Target, a DUF433 domain-containing protein from Planctomycetia (possibly one domain of it): MGGTIMTVLEQQQPLTLPVPLYEDPPGVFRVGKSRVLLELVIRAFQRGQTPEGIVQSYDTLSLRDVYAVVSYYLANPAPIDEYLGACDQKAEAMRQKLQAAGMTGGVGKEELLARARTKGLFRDQASGR

Starting design, a 63-residue minibinder: MSEEERELFLQLVRQTAERIYRKFGDVSLDELMDMVAYHLGYPEIYSDEKADETLEKFLEEMR

This is the structural model for those sequences.
């Protein structure tokens, strides 16, 4: 391997790495081989989390894929920011749709864990129908 | 999270999916995950393989 490193690098010029993003469904980008949304990774980075911290929050992500996505964002902020804006609009539309159907959001992780600890005290969920 | 808490949480995920299906009919897995994530306030669901399996199985059973 050592004797062939220079040959490998010369054969791949300019060097490129794939950005590990895929669409599913159309218009929705996810990271690597996970279902984690691109917006969740980028928003976490924007709030000051490191790629190592992001992987701790979303353990189906690989560190390599998070670094690749963050590097892509830093090189291409405008299209990613535009995408994030579209994501915000979709989230608002979903909020309105669920609220119109009587499904209020935002129970939150702490409340979910409290309900799980007390077994079956899902006041808004278990008793709602 | 304990294994017992995990099981109760997965029951909540499935119950939420049932309400969504009753209100909106068939949806894709990704749409279902988005709605469940919003309703439960649990964005980490996208890294939750057991929740993903629960919703995928739910849709298969309904179809």
């Amino acid at each position: 391997m050592g004797g062939t490193i220079m040959t490998v690098l010369e054969q791949q010029q300019p060097l490129t790495l794939p950005v590990p993003l895929y669409e599913d469904p159309p218009g929705v980008f996810r990271v690597g081989k996970s279902r984690v949304l691109l917006e969740l990774v980028i928003r976490a980075f924007q709030r000051g989390q490191t790629p190592e911290g992001i992987v701790q929050s979303y353990d189906t992500l690989s560190l390599r894929d998070v670094y690749a996505v963050v590097s892509y964002y830093l090189a291409n902020p405008a299209p990613i920011d535009e995408y994030l804006g579209a994501c915000d609009q979709k989230a608002e539309a979903m909020r309105q749709k669920l609220q119109a159907a009587g499904m209020t959001g935002g129970v939150g992780k702490e409340e979910l864990l409290a309900r799980a600890r007390t077994k079956g005290l899902f006041r808004d969920q278990a008793s709602g129908r | 999270m304990s294994e017992e808490e995990r099981e109760l949480f997965l029951q909540l995920v499935r119950q939420t999916a049932e309400r969504i299906y009753r209100k909106f009919g068939d949806v894709s897995l990704d749409e279902l995950m988005d709605m469940v994530a919003y309703h439960l306030g649990y964005p980490e669901i996208y890294s939750d393989e057991k929740a993903d399996e629960t919703l995928e199985k739910f849709l298969e059973e309904m179809r």

The site had three parts. Binder helix 1 lay along the target's Leu112, Leu113, Ala116 and Arg117 and reached Met103. Helix 2 crossed a largely nonpolar patch around the target's Met94 and Leu98. The start of helix 2, with helices 3 and 4, met the target's Arg30, Arg35 to Leu40, and Ser57 to Thr60.

Nothing was measured in a lab: all structures and outcomes here were computed. Each variant carried replacements in the binder and was compared with the working design, the best one up to that point.

## Variant 1

Glu44Phe replaced a helix 3 residue that grazed the target's Ser57 and Tyr58. The result was a predicted loss. The complex could not be modelled reliably, so the cause stayed unclear, though this peripheral spot may suit a polar side chain better than a bulky ring.

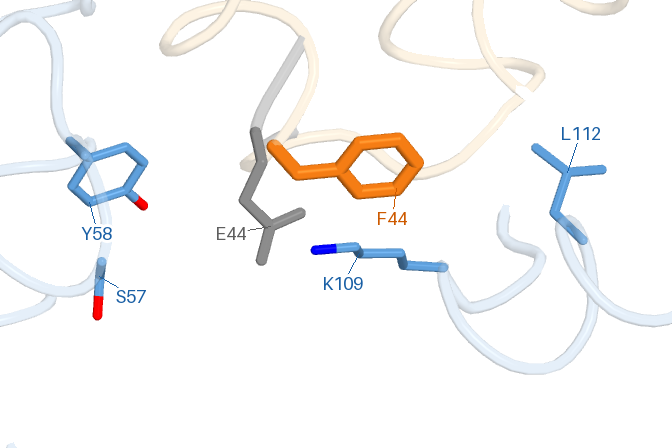
Glu44Phe near target Ser57 and Tyr58, with the old side chain gray, the new one orange and target residues blue. Dashes in these pictures mark polar contacts in a single prediction; the text goes by what most predictions agree on, which may be fewer bonds.

## Variant 2

Arg19Tyr and Met33Tyr changed residues resting on the target's Met103 and Arg35, respectively. A large predicted loss followed, with no dependable placement of the binder. Rigid rings may have fitted poorly where flexible chains had been, but neither replacement was tested alone.

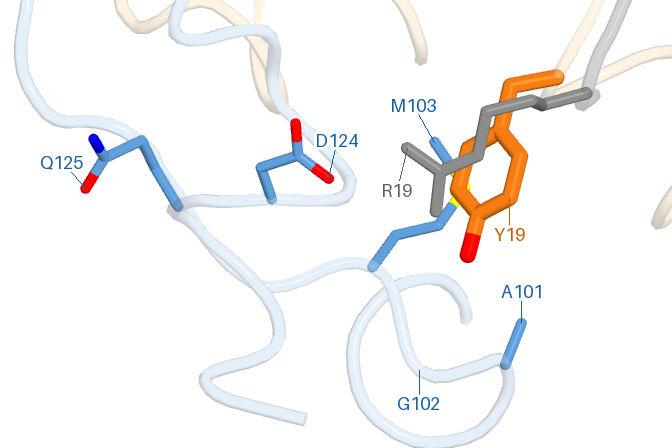
Arg19Tyr near target Ala101, Gly102 and Met103.

## Variant 3

Glu4Val altered a residue with no lasting target contact, and His39Thr one that lay against the target's Met103. The pair gave a predicted loss and an uncertain binding mode. Threonine may have been too short to stand in for the histidine ring, although Val4 could also have contributed.

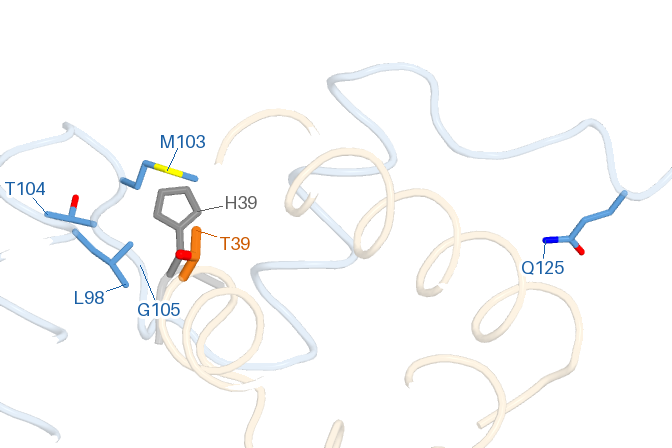
His39Thr near target Leu98, Met103 and Gly105.

## Variant 4

Leu40Glu put a charge where the binder touched the target's Leu112. There was essentially no predicted change, and the working design stood. Glu40 made a backbone-to-backbone hydrogen bond with the target's Gly108, while binder Asp30 left target Pro25. Such a bond needs no particular side chain, which may explain the tolerance.

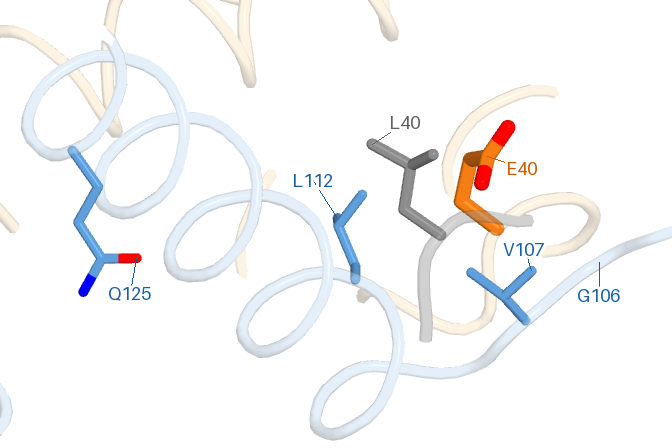
Leu40Glu near target Gly106, Val107 and Leu112.

## Variant 5

Phe24Leu shrank a side chain lying on the target's Lys97, Leu98 and Ala101, and Asp34Glu lengthened one that skimmed its Arg30 and Met94. This brought a predicted gain, and both entered the working design.

Leu24 only brushed its old partners, but Glu34 formed a salt bridge with the target's Lys90 and leaned on Met94. An unfavorable approach between binder Asp30 and target Asp24 also disappeared. The extra reach at position 34 plausibly helped, though the two replacements were not separated.

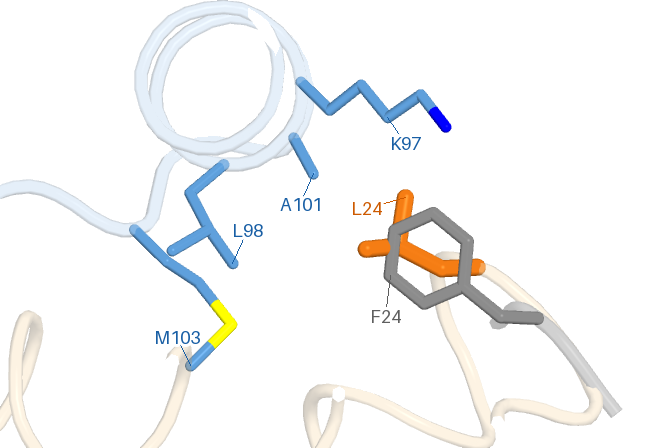
Phe24Leu near target Lys97, Leu98 and Ala101.

## Variant 6

Leu40Met changed the neighbor of the target's Leu112, while Ser47His replaced a serine that sat against its Tyr58 and Thr60 and hydrogen-bonded to Thr60. The outcome was a large predicted loss, without a trustworthy model of the complex. Since position 40 had accepted glutamate, the likelier cause was histidine crowding the serine's small niche.

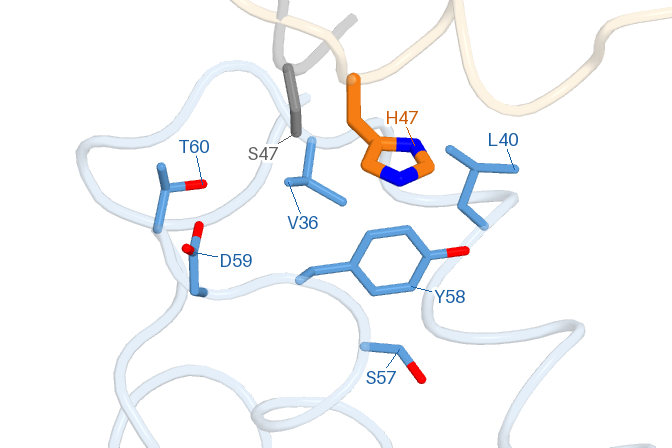
Ser47His near target Tyr58, Asp59 and Thr60.

## Variant 7

Ile20Leu moved a single methyl group in a side chain touching the target's Met103. It produced a large predicted loss. Leu20 still touched Met103, so the contacts did not explain the drop. Isoleucine's shape may have mattered for how the binder's own helices fitted together.

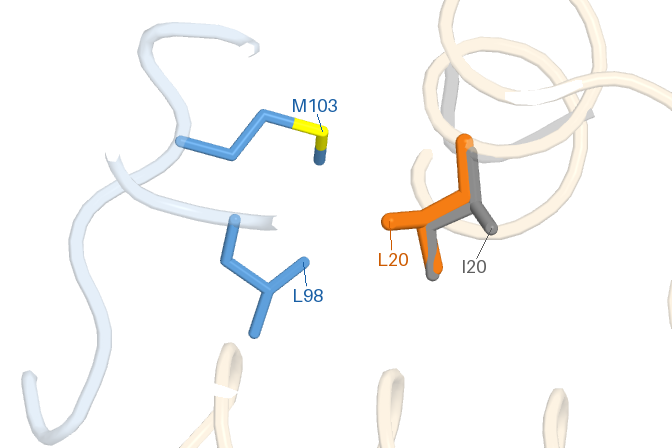
Ile20Leu near target Leu98 and Met103.

## Variant 8

Glu5Ile removed a salt bridge to the target's Arg117, and Leu24Val shortened a residue in light contact with its Lys97, Leu98 and Ala101. Together they caused a large predicted loss.

The binder shifted, with Ile5 on the target's Leu112 and Val24 on Lys97. New contacts appeared elsewhere, but hydrogen bonds from binder Lys23 to the target's Ala101 backbone and from binder Ser47 to target Thr60 broke. The salt bridge may have helped hold helix 1 in register.

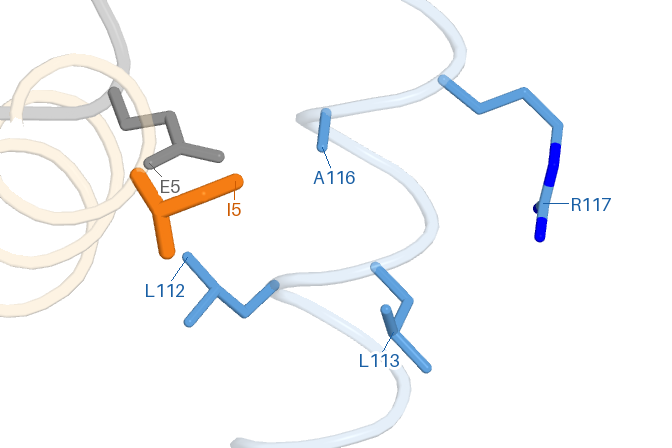
Glu5Ile near target Leu112, Leu113 and Arg117.

## Variant 9

Asp30Glu extended a residue that touched the target's Pro25 and paired with its Arg30. Tyr38Asp replaced a ring lying on the target's Arg95, Leu98 and Gly105. A large predicted loss resulted, and the binder's position was unresolved. A short, charged side chain against Leu98 was probably costly, although Glu30 may have shared the blame.

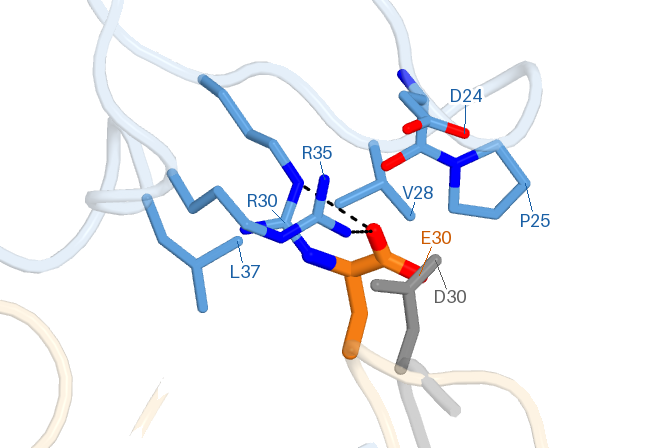
Asp30Glu near target Pro25, Arg30 and Arg35.

## Variant 10

Leu40Ala trimmed the contact with the target's Leu112, Gly41Asp changed a loop residue just reaching its Gly108 and Lys109, and Asp52Asn neutralized the salt-bridge partner of its Arg35. The three gave a large predicted loss.

Ala40 made a backbone hydrogen bond with the target's Lys109, but Asp41 hardly met that lysine, and Asn52 only grazed Arg35. Binder Lys23 also lost its bond to target Ala101. Losing either the charge pair or glycine's backbone freedom could have been responsible.

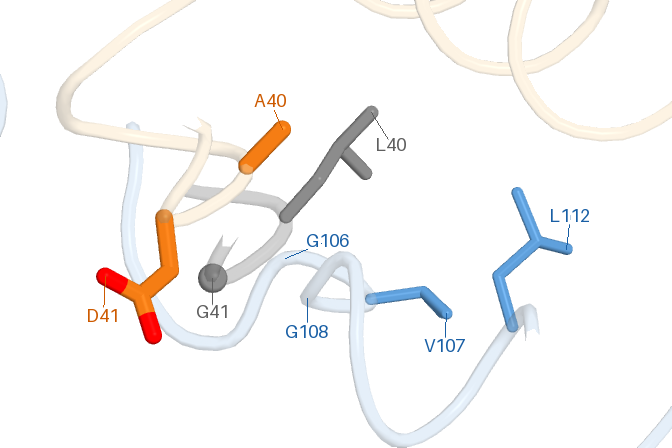
Leu40Ala and Gly41Asp near target Val107, Gly108 and Leu112.

## Variant 11

Tyr38Met, on its own, exchanged the ring on the target's Arg95, Leu98 and Gly105 for a flexible chain. It yielded a predicted gain and joined the working design.

Met38 nestled among the target's Ala91, Met94, Arg95 and Leu98. Binder His39 gained a hydrogen bond to the target's Gly105 backbone, and binder Leu8 reached target Phe122. Methionine probably followed this nonpolar helix face more closely than the flat ring had.

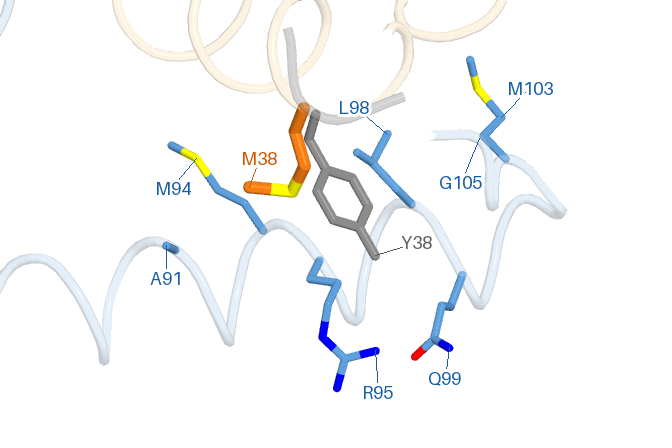
Tyr38Met near target Ala91, Met94, Arg95 and Leu98.

## Variant 12

Arg19Val shortened a residue on the target's Met103, and Tyr46Glu replaced the ring covering its Val36, Leu37 and Leu40. This led to a large predicted loss, with no reliable binding mode. A carboxylate would suit that greasy patch poorly, though valine, which is weak at forming helices, could also have hurt.

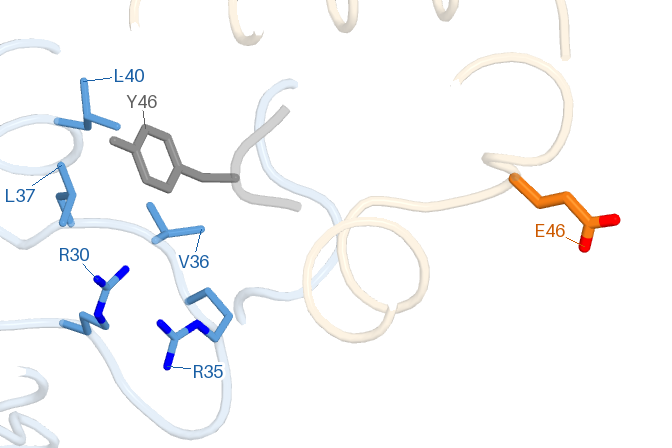
Tyr46Glu, laid onto the earlier design's pose, near target Val36, Leu37 and Leu40.

## Variant 13

Leu8Phe enlarged a residue touching the target's Ala116, Leu121 and Phe122. Leu12Ile reshaped the contact with its Leu112, and Glu44Leu changed a neighbor of its Ser57. The combination registered a predicted loss.

Phe8 kept Ala116 and Phe122, Ile12 drew back from Leu112, and Leu44 lay on Tyr58. Binder His39 traded hydrogen bonds with the target's Gly105 and Gly106 for one with the Met103 backbone. Looser packing may have mattered, as may a nonpolar residue at position 44, echoing variant 1.

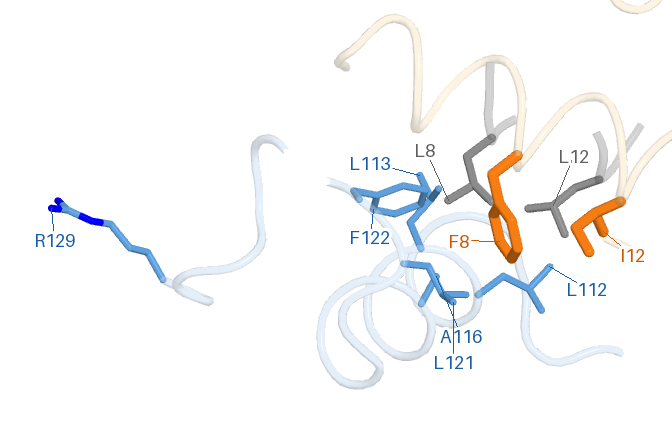
Leu8Phe and Leu12Ile near target Leu112, Ala116 and Phe122.

## Variant 14

Leu12Met and Tyr42Phe altered residues resting on the target's Leu112 and Lys109, respectively. The prediction was about level, and neither was kept. Both contacts survived, although binder Leu8 left target Phe122. Nonpolar bulk seemed sufficient at these positions, with little need for the hydroxyl of Tyr42.

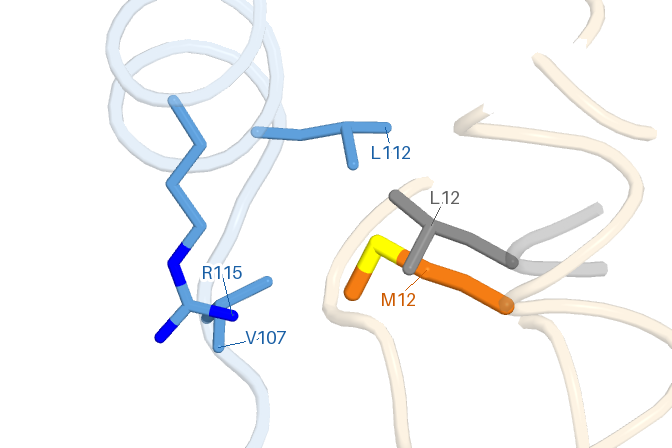
Leu12Met near target Val107, Leu112 and Arg115.

## Variant 15

Met1Leu changed the terminal residue, then on the target's Lys109, and Met38Ile put a branched chain against its Ala91, Met94, Arg95 and Leu98. The variant showed a large predicted loss.

Leu1 moved to the target's Leu113. Ile38 kept the same partners, but binder His39 lost its hydrogen bond to target Gly105. Branching near the backbone may have disturbed helix 2, although Leu1 was not ruled out.

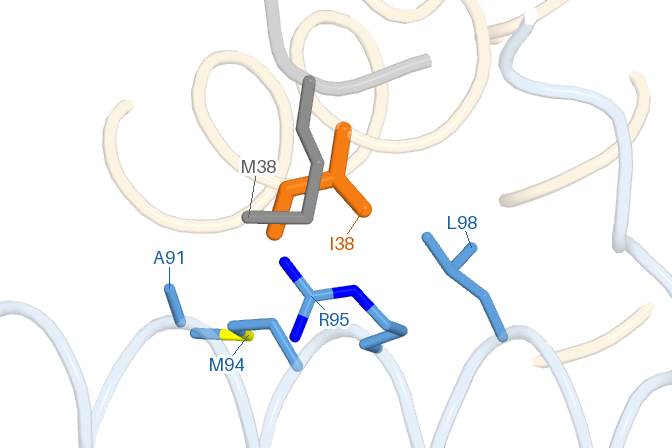
Met38Ile near target Ala91, Met94, Arg95 and Leu98.

## Variant 16

Arg19Glu reversed a charge beside the target's Met103, and Met35Ala cut back a side chain on its Met94 and Leu98. A predicted gain followed, and both were carried forward.

The new residues kept those partners, and a few contacts elsewhere lapsed, so the contacts offered no clear explanation. Alanine may have let helix 2 sit closer, or glutamate may have better suited this lysine- and arginine-rich part of the target.

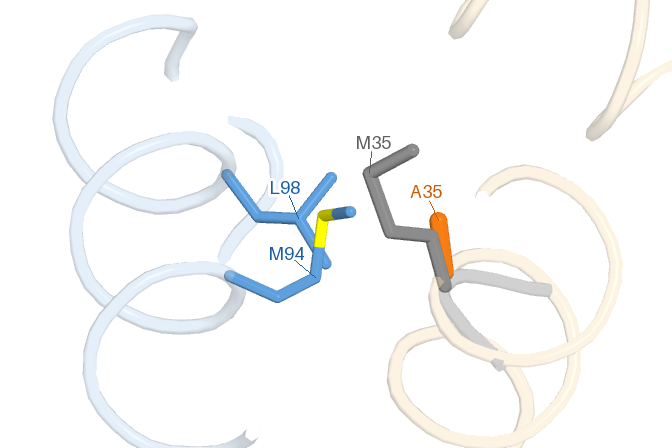
Met35Ala near target Met94 and Leu98.

## Variant 17

Leu8Ile reshaped a residue on the target's Ala116 and Lys119, Glu34Met removed a charge against its Met94, and Asp52Glu lengthened the salt-bridge partner of its Arg35. The set delivered a predicted gain and became the working design.

Ile8 stayed on Ala116, Met34 lay on both Lys90 and Met94, and Glu52 added packing against Arg35 while keeping the salt bridge. This extra nonpolar contact may have outweighed the lost pairings of binder Asp30 with target Lys90 and binder Tyr46 with target Val36. No single replacement could be credited.

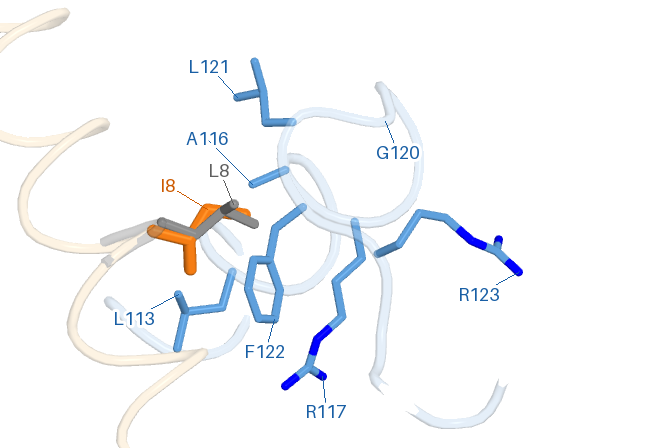
Leu8Ile near target Leu113, Ala116 and Phe122.

## Variant 18

Glu5Trp replaced the acid paired with the target's Arg117, and Phe9Ile removed a ring lying on its Lys109 and Leu113. The result was a predicted loss.

Trp5 covered Ala116 and Arg117, and Ile9 met Leu112, Leu113 and Ala116. Farther away, binder Asp30 switched from target Arg30 to Lys90, and binder Tyr46 and Ser47 each lost a partner. As in variant 8, new packing may not have made up for the Arg117 salt bridge.

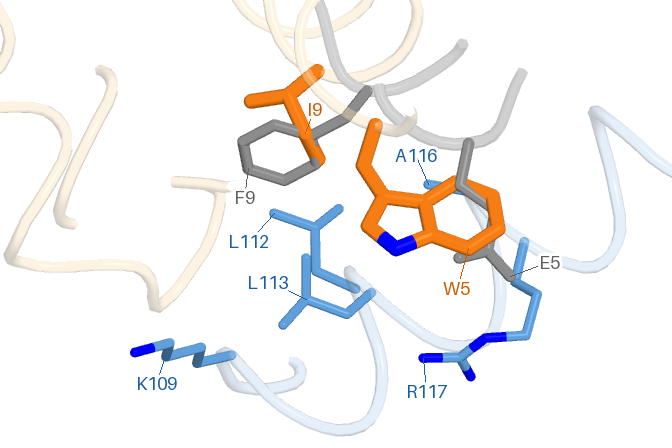
Glu5Trp and Phe9Ile near target Leu113, Ala116 and Arg117.

## Variant 19

Thr16Val and Tyr46Phe each removed a hydroxyl, from a residue skimming the target's Met103 and from one lying on its Leu37 and Leu40. They gave a large predicted loss. Both kept their contacts, and only the packing of binder Ser47 on target Thr60 was lost. That hardly accounted for the size of the drop, and which hydroxyl mattered remained unknown.

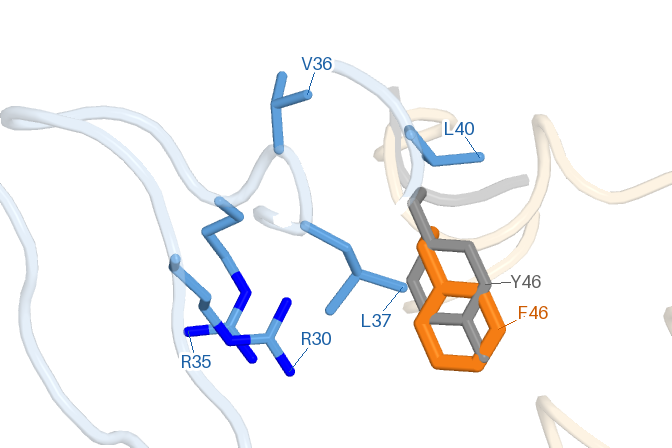
Tyr46Phe near target Arg35, Leu37 and Leu40.

## The best design

Variant 17 was the best overall: MSEEEREIFLQLVRQTAEEIYRKLGDVSLDELMMAVAMHLGYPEIYSDEKAEETLEKFLEEMR

It differed from the start by Leu8Ile, Arg19Glu, Phe24Leu, Asp34Met, Met35Ala, Tyr38Met and Asp52Glu. The cumulative predicted gain was large, and its interface was modelled with confidence.

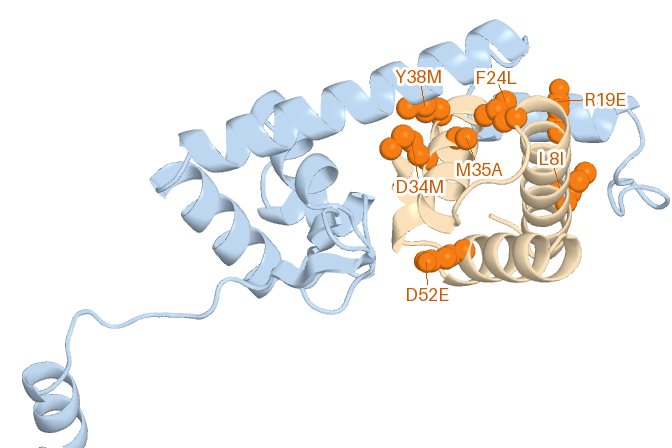
The whole final complex, with the target pale blue, the binder pale orange and side chains that differ from the start as orange spheres.

## What the target wanted

The predictions favored flexible nonpolar side chains on the target's helix face from Lys90 to Leu98. Binder Met38 had the clearest support, while Met34 and the small Ala35 arrived in combinations. Around the target's Met103, they favored Ile20 specifically, alongside His39 and Glu19. Nonpolar residues at binder positions 8, 9 and 12 covered the target's Leu112, Leu113 and Ala116.

Acids at binder positions 5, 30 and 52 paired with the target's Arg117, Arg30 and Arg35. Binder Tyr46 covered target Leu37 and Leu40, and the small, polar Ser47 bonded to target Thr60. Binder positions 40 and 42 allowed some variation.

The predictions argued against leucine at binder position 20 and an aromatic ring at 44. Less certainly, because these came with other replacements, they disfavored removing the acids at 5 or 52, placing a charge or an early branch at 38, enlarging Ser47 and replacing Tyr46, even with phenylalanine.